Interviewer: What is the starting design, and how does it sit on its target, a Verruc_Plancto-restricted protein from Verrucomicrobiota?

The target sequence is: MQKIGFAEALESIVASDTRYQREAYIFLRDALDYTTKQQKKAKGTTVRHVSGPELLDGVRHYALKEFGPMVLTVFDNWGIRSTEDIGHMVFNLINAGIFGKTDEDSIEDFKNIYDFREAFVKPFAPEKKVEAPKHLPAPKTV

The 65-residue minibinder starts as: MIKIEKNMTLEELEEALKKAAKEEDTDAMVKLYTIAFRNYGGEEYYDLFLKTGGLEVFLRKYRRR

Predicted starting complex, target first:
């Protein structure tokens, strides 16, 4: 049974673990809600448990939706630099009783699941320049 | 109203982003920063992001929760 509310749990978590900002946990809660809703649409029923890789995929899509090309900058501000960091936050929420857990839950489920540059930068990179010359273009005439 | 066009110049993007940031229109800001990144690359995008105070606008969204 959960003993304290979400806001109180967050204050306790960030006091004991200074790696991640309070706002990052709010985002993660929202990302889980997003993931659950996406899976309900696909499966036609409420999902009882979202696995680590499923949550990470939801985080990827939700972050791109919310921040576009800014994801890495926002995540860096929050202390999130890898999928493993998301795992640490998940376990902080589990240990506080905010997220449900199973015996199969492990931090290993969050290690190296995807590369942040591939996930959050590459989709917005310009297409390969066909005109990437070794010198500047001719200047405009007046 | 905030104008969003695929072919905006950096000056037009900066002006639109300053207006969107003032209005806290984060959906418009995402679209405008995406155009900046795709049309001009990461350095020009990042410069606009700094000039227009984008980080603070997005961070304030979550501080109120």
């Amino acid at each position: 049974m959960q003993k304290i509310g979400f806001a109180e749990a967050l204050e306790s978590i960030v006091a004991s673990d200074t790696r991640y900002q309070r706002e990052a946990y709010i985002f993660l809660r929202d990302a889980l809600d997003y993931t659950t809703k996406q899976q309900k649409k696909a499966k036609g029923t409420t999902v009882r448990h979202v696995s680590g890789p499923e949550l990470l995929d939801g985080v990827r899509h939700y972050a791109l939706k919310e921040f576009g090309p800014m994801v890495l900058t926002v995540f860096d501000n929050w202390g999130i630099r890898s999928t493993e960091d998301i795992g640490h936050m998940v376990f902080n929420l589990i240990n506080a009783g905010i997220f449900g857990k199973t015996d199969e839950d492990s931090i290993e489920d969050f290690k190296n699941i995807y590369d942040f540059r591939e996930a959050f930068v590459k989709p917005f990179a310009p297409e390969k320049k066909v005109e990437a010359p070794k010198h500047l273009p001719a200047p405009k005439t007046v | 109203m905030i104008k969003i066009e695929k072919n905006m110049t950096l000056e037009e993007l900066e002006e639109a982003l300053k207006k969107a940031a003032k209005e806290e229109d984060t959906d418009a800001m995402v679209k405008l920063y995406t155009i900046a990144f795709r049309n001009y690359g990461g350095e020009e995008y990042y410069d606009l992001f700094l000039k227009t105070g984008g980080l603070e606008v997005f961070l304030r969204k979550y501080r109120r929760r």

Designer: Binder helix 2 lies against the target's Phe67, Pro69, Met70 and Phe124, and helix 3 also covers Met70. Helix 4 sets binder Tyr62 among the target's Ile26, Phe27, Phe67 and Trp78, while basic residues near the binder's tail pair with target acids. All structures and outcomes here are computed, and none has been checked by experiment.

Interviewer: Each round makes swaps in the incumbent, the best binder so far. The first is Gly42Glu, in helix 3, where glycine has no lasting contact with the target. What happens?

Designer: The result is expected to be a much stronger binder and becomes the incumbent. Glu42 forms a salt bridge with target Arg117, and binder Phe37 picks up target Val121, though binder Arg63 loses its bridge to target Glu23. The new charge pair probably anchors this edge, and glutamate also suits a helix better than glycine does.

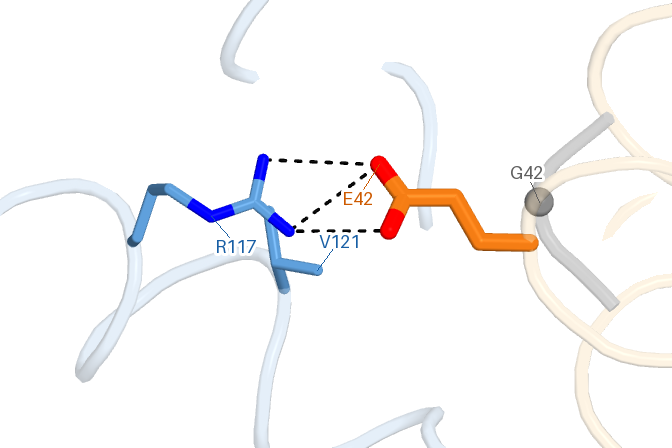
Gly42Glu with target Arg117 and Val121, showing the old residue in gray, the new in orange and the target's in blue. Throughout, dashed lines are the polar contacts of just the one model drawn; the text counts only contacts that most of the models share.

Interviewer: Next is Arg65Asn. This arginine bridges to target Asp30, hydrogen-bonds through the backbone to Arg22 and rests on Ile26, but sits near the like-charged Arg29.

Designer: A much weaker binder is predicted, so arginine stays. Asparagine keeps none of those contacts, which apparently outweigh any repulsion from target Arg29.

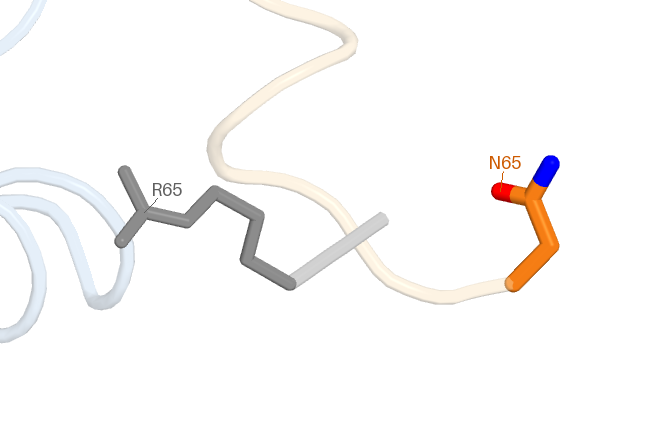
Arg65Asn, with the old binder overlaid on the new pose and no target residue near enough to draw.

Interviewer: What about Tyr45Ala? The tyrosine lies against target Pro69 and hydrogen-bonds to its backbone.

Designer: This is expected to be a stronger binder, and it is carried forward. Alanine only grazes target Met70, but binder Tyr62 gains a hydrogen bond to the target's own Tyr62, and binder Arg63 regains its bridge to target Glu23. Some packing is traded elsewhere. Removing the ring may let the binder settle more comfortably.

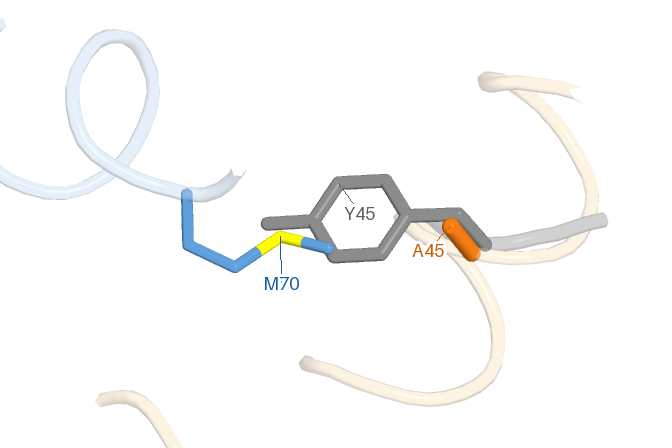
Tyr45Ala beside target Met70, with the old binder overlaid on the new pose.

Interviewer: Asn7Asp/Arg60Lys changes a loop residue and one in helix 4, neither in regular contact with the target.

Designer: The pair is expected to give a stronger binder, and both swaps join the incumbent. Neither new residue engages the target, and a little packing is lost elsewhere, so the contacts don't explain the gain. Neither swap can be credited alone.

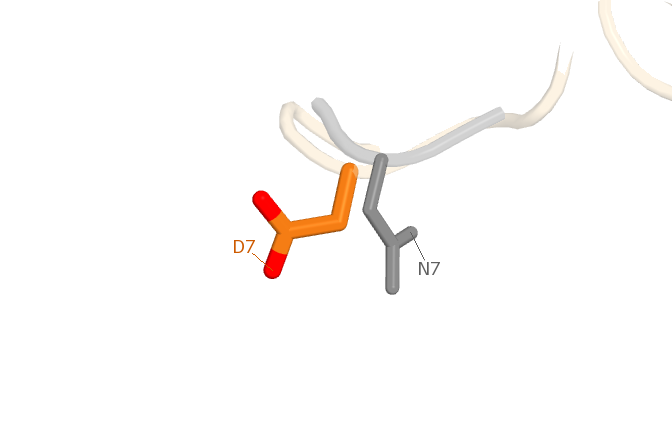
Asn7Asp, with no target residue near enough to draw.

Interviewer: Leu55Arg replaces a leucine that rests on target Val74 and Asn77. How does it fare?

Designer: Predicted binding is weaker, and leucine stays. Arginine still reaches Asn77 but loses Val74, suggesting that this spot prefers a branched, nonpolar side chain.

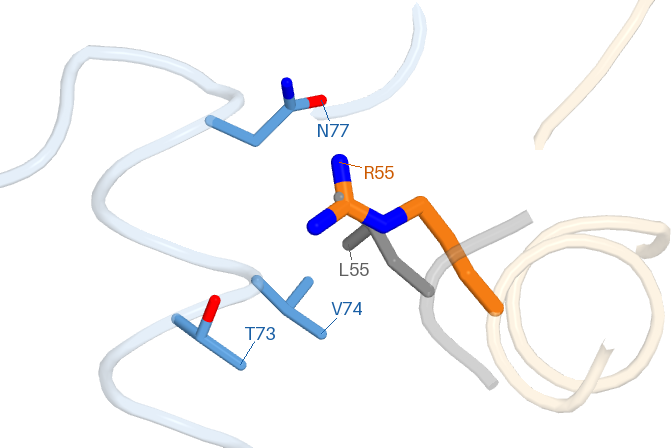
Leu55Arg with target Thr73, Val74 and Asn77.

Interviewer: And Tyr33Arg, where the ring covers target Pro69 and Met70?

Designer: That is expected to be a far weaker binder, and it is dropped. Arginine touches the same residues, but binder Val30 comes off target Phe67 and binder Leu55 off target Val74. A flexible, charged chain is probably a poor substitute for a ring on this nonpolar patch.

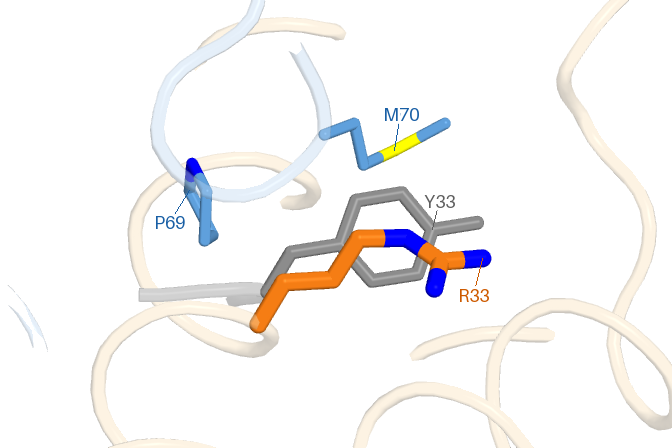
Tyr33Arg with target Pro69 and Met70.

Interviewer: Now Phe58Lys/Tyr62Arg. Phe58 leans on target Phe67. Binder Tyr62 nestles against the target's Glu23, Ile26, Phe27, Phe67 and Trp78, and hydrogen-bonds to its Tyr62 and Glu66.

Designer: The prediction is a much weaker binder, leaving the incumbent in place. Lys58 keeps Phe67 and bonds to the backbone of target Glu66. Arg62 forms salt bridges with target Asp30 and Glu66 but abandons the hydrophobic pocket, and binder Lys61 loses its own bridge to Glu66. New charge pairs seem unable to repay the lost aromatic packing, though the two swaps' effects are mixed.

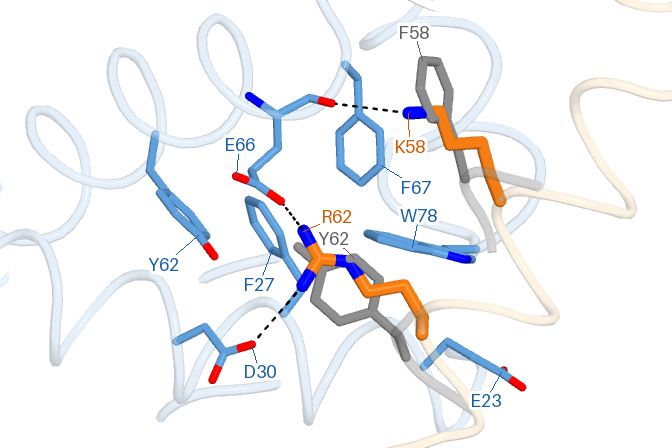
Phe58Lys/Tyr62Arg with target Glu23, Phe27, Asp30, Glu66, Phe67 and Trp78.

Interviewer: Lys61Arg alters that lysine, the one paired with target Glu66. What follows?

Designer: It is expected to be a weaker binder, so lysine is retained. The salt bridge survives and helix 4 even adds some packing, so the contacts offer no clear reason.

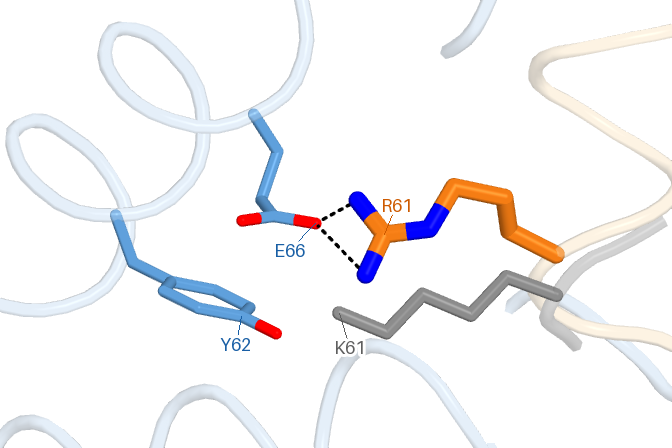
Lys61Arg with target Tyr62 and Glu66.

Interviewer: In Glu42Trp/Leu55Asn, the old glutamate pairs with target Arg117 and the old leucine sits on target Val74 and Asn77.

Designer: Modelled binding falls sharply, and neither swap is kept. Tryptophan gives up the salt bridge and lies on target Val121, which binder Phe37 no longer touches. Asparagine hardly reaches the leucine's partners. Both the lost charge pair and the thinner packing could contribute.

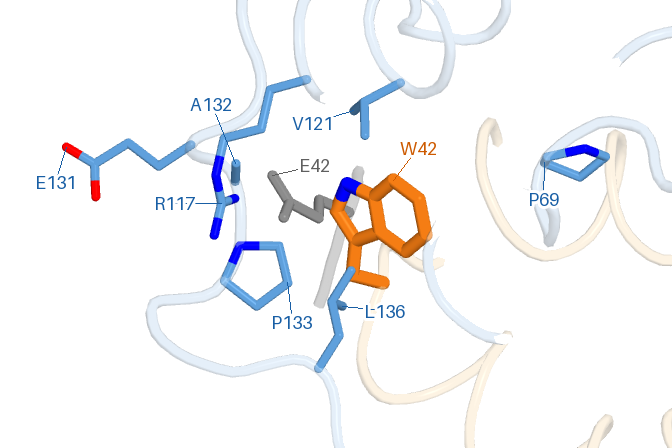
Glu42Trp with target residues including Pro69, Arg117 and Val121.

Interviewer: What of Ala45Ile/Phe49Asp? The alanine just brushes target Met70, while the phenylalanine presses on Met70 and Thr73.

Designer: A weaker binder is expected, and the incumbent holds. Isoleucine reaches target Pro69 and Met70, while aspartate keeps Met70 but loses Thr73. A charge beside methionine may be costly, and renewed bulk at position 45 may undo the benefit of alanine, but this round can't separate them.

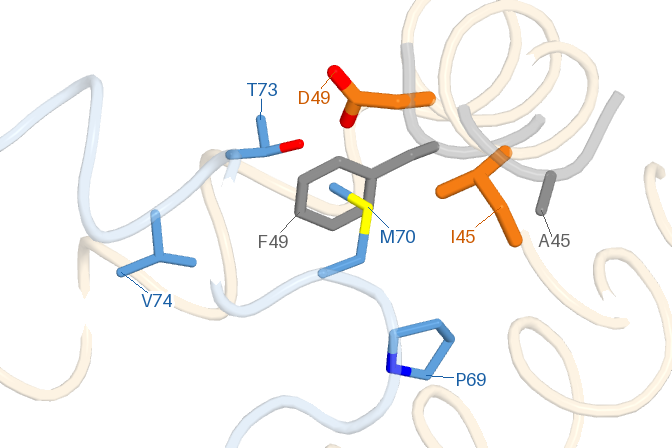
Ala45Ile/Phe49Asp with target Pro69, Met70, Thr73 and Val74.

Interviewer: Val30Phe/Phe37Tyr falls in helix 2. Val30 touches target Phe67, and Phe37 fits against target Pro69, Val121 and Phe124.

Designer: Together they are expected to make a much weaker binder and are set aside. Phe30 spreads over target Phe67, Gly68 and Pro69, while Tyr37 trades Pro69 and Val121 for Ala125 and Pro126. Binder Thr34 leaves target Phe124, and binder Arg38 loses its hydrogen bond to target Pro123. The added bulk plausibly shifts the helix.

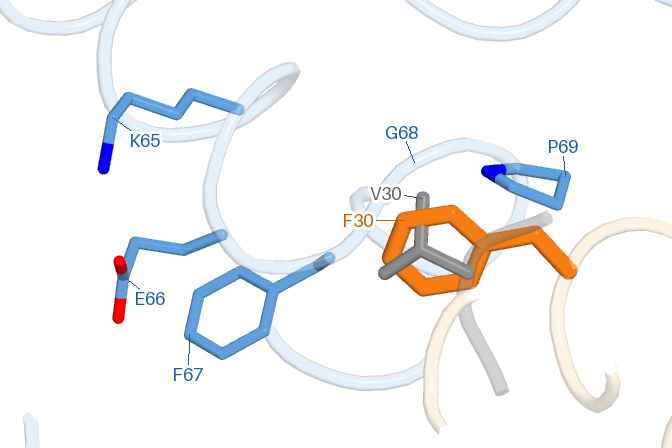
Val30Phe with target Lys65, Glu66, Phe67, Gly68 and Pro69.

Interviewer: How about Glu42Asp, at the salt bridge to target Arg117?

Designer: Binding is predicted to weaken, so glutamate remains. Aspartate has the same charge but only skims Arg117. Being one carbon shorter, it likely lacks the reach.

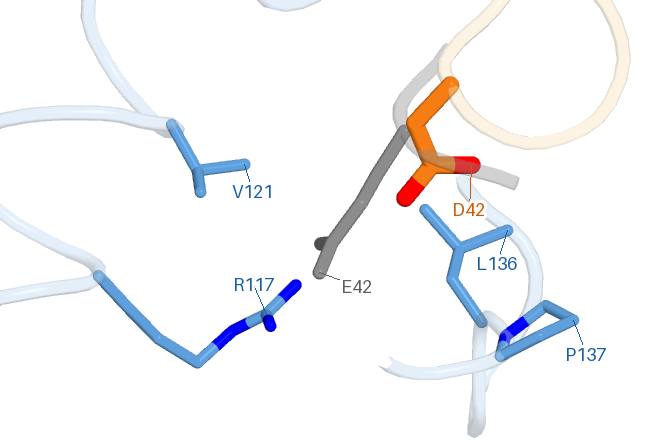
Glu42Asp with target Arg117, Val121, Leu136 and Pro137.

Interviewer: Arg38Ala replaces a side chain that bonds to the backbone of target Pro123 and lies along Phe124.

Designer: This one is expected to be a weaker binder and isn't adopted. Alanine makes only faint contact with target Phe124 and Pro126. Arginine seems useful for both its hydrogen-bonding tip and its long nonpolar stem.

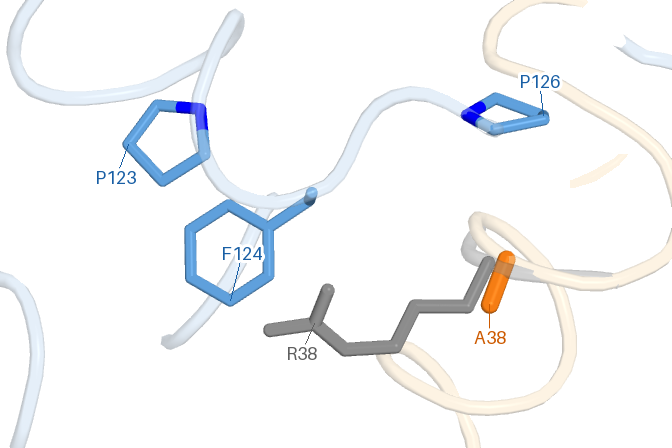
Arg38Ala with target Pro123, Phe124 and Pro126.

Interviewer: And Lys61Asn, at the lysine that bridges to target Glu66?

Designer: A far weaker binder is predicted, and lysine again stays. Asparagine has no lasting target contact, and binder Thr34, Arg38 and Phe49 each lose an interaction too. The bridge may help hold the whole pose, which would fit the smaller penalty with arginine, where it persists.

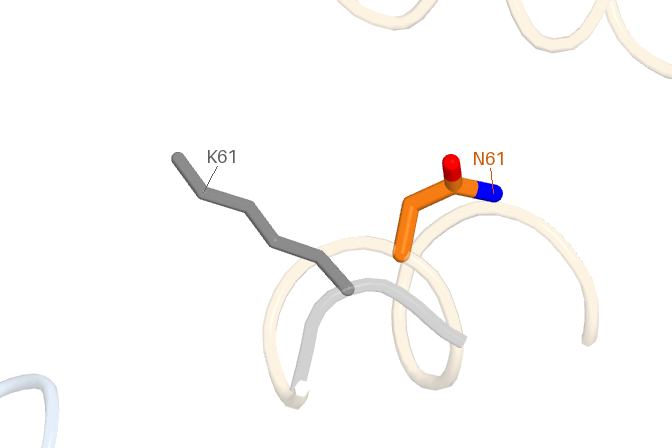
Lys61Asn, with the old binder overlaid on the new pose and no target residue near enough to draw.

Interviewer: With Thr34Gln, the old threonine sits against target Phe124. Which way does it go?

Designer: Toward weaker predicted binding, so threonine is kept. Glutamine holds Phe124 and adds target Pro69, but binder Arg38 loses both Pro123 and Phe124 on the target. The longer side chain probably crowds its neighbor one helical turn away.

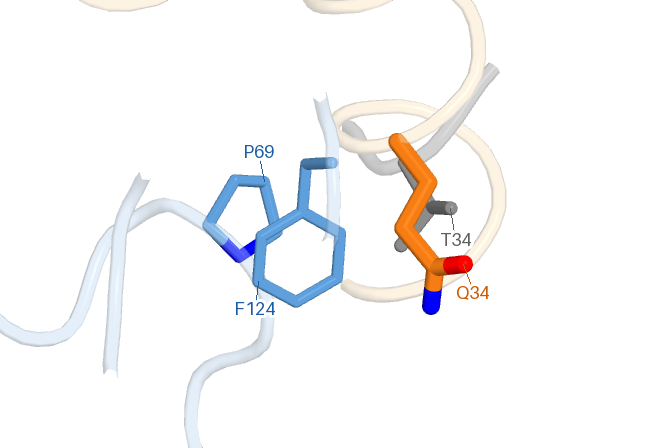
Thr34Gln with target Pro69 and Phe124.

Interviewer: Tyr62Asn changes the binder tyrosine that fills the target's Ile26, Phe27, Phe67 and Trp78 pocket and hydrogen-bonds at its rim.

Designer: It is expected to be a much weaker binder and is discarded. Asparagine touches only Ile26 and Phe27, and the hydrogen bonds vanish. As with arginine here, the likely problem is that nothing replaces the ring.

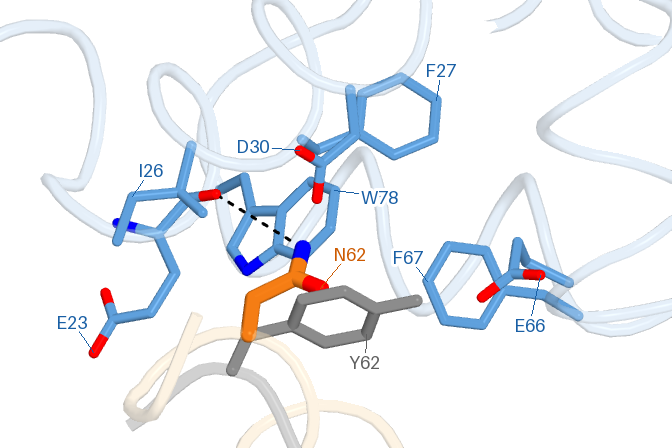
Tyr62Asn with target residues including Ile26, Phe27, Glu66, Phe67 and Trp78.

Interviewer: What about Thr34Tyr/Glu42Arg, where threonine meets target Phe124 and glutamate pairs with target Arg117?

Designer: Expected binding is much weaker, and the incumbent stands. Tyr34 contacts target Gly68, Pro69 and Phe124, while Arg42 puts a positive charge beside Arg117. Repulsion and excess bulk both fit earlier rounds, though neither is isolated here.

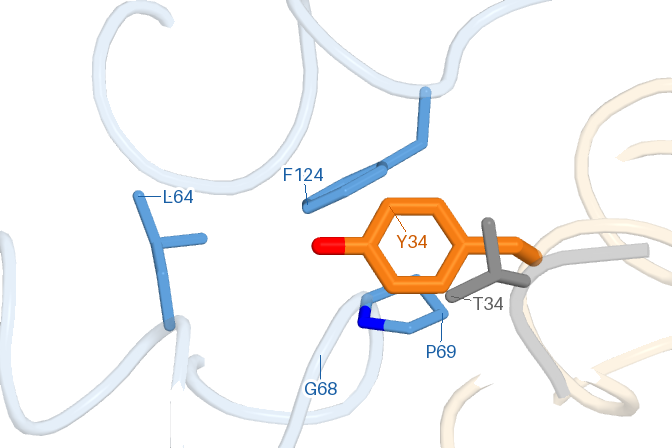
Thr34Tyr with target Leu64, Gly68, Pro69 and Phe124.

Interviewer: Which design comes out best overall?

Designer: The one carrying Asn7Asp/Gly42Glu/Tyr45Ala/Arg60Lys. It is expected to be a much stronger binder than the start, and its interface is predicted with confidence.

Its sequence is: MIKIEKDMTLEELEEALKKAAKEEDTDAMVKLYTIAFRNYGEEEAYDLFLKTGGLEVFLKKYRRR

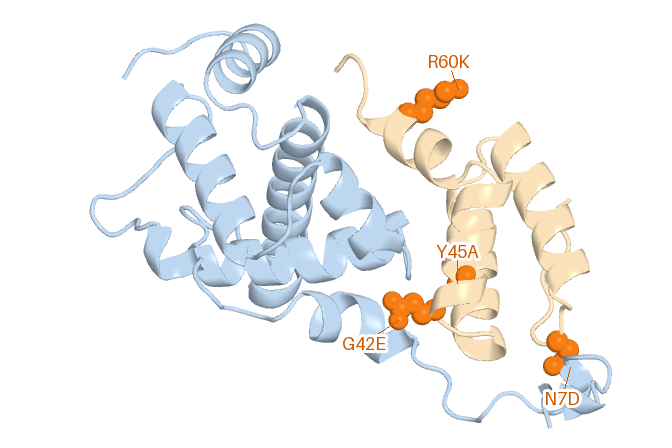
The final complex, with the target pale blue, the binder pale orange and side chains that differ from the start as orange spheres.

Interviewer: So what does this target want from a binder?

Designer: The predictions favor a nonpolar, largely aromatic center. Binder Tyr62 fills the pocket around target Phe27 and Trp78, Tyr33 covers target Pro69 and Met70, and Leu55 sits on target Val74. Binder Val30, Phe37, Phe49 and Phe58 complete that surface, although they are changed only in paired swaps.

Around it, they favor long charged side chains: glutamate at 42 for target Arg117, lysine at 61 for target Glu66, arginine at 65 for target Asp30, and arginine at 38 for the backbone of target Pro123. Compact residues do best at binder positions 34 and 45, threonine and alanine respectively. Binder Asp7 and Lys60 are favored as a pair, for no visible reason.

They disfavor charges on the nonpolar patches, shortening or reversing a salt-bridge partner, and added bulk on helix 2, where a residue can gain contacts while its neighbors lose theirs.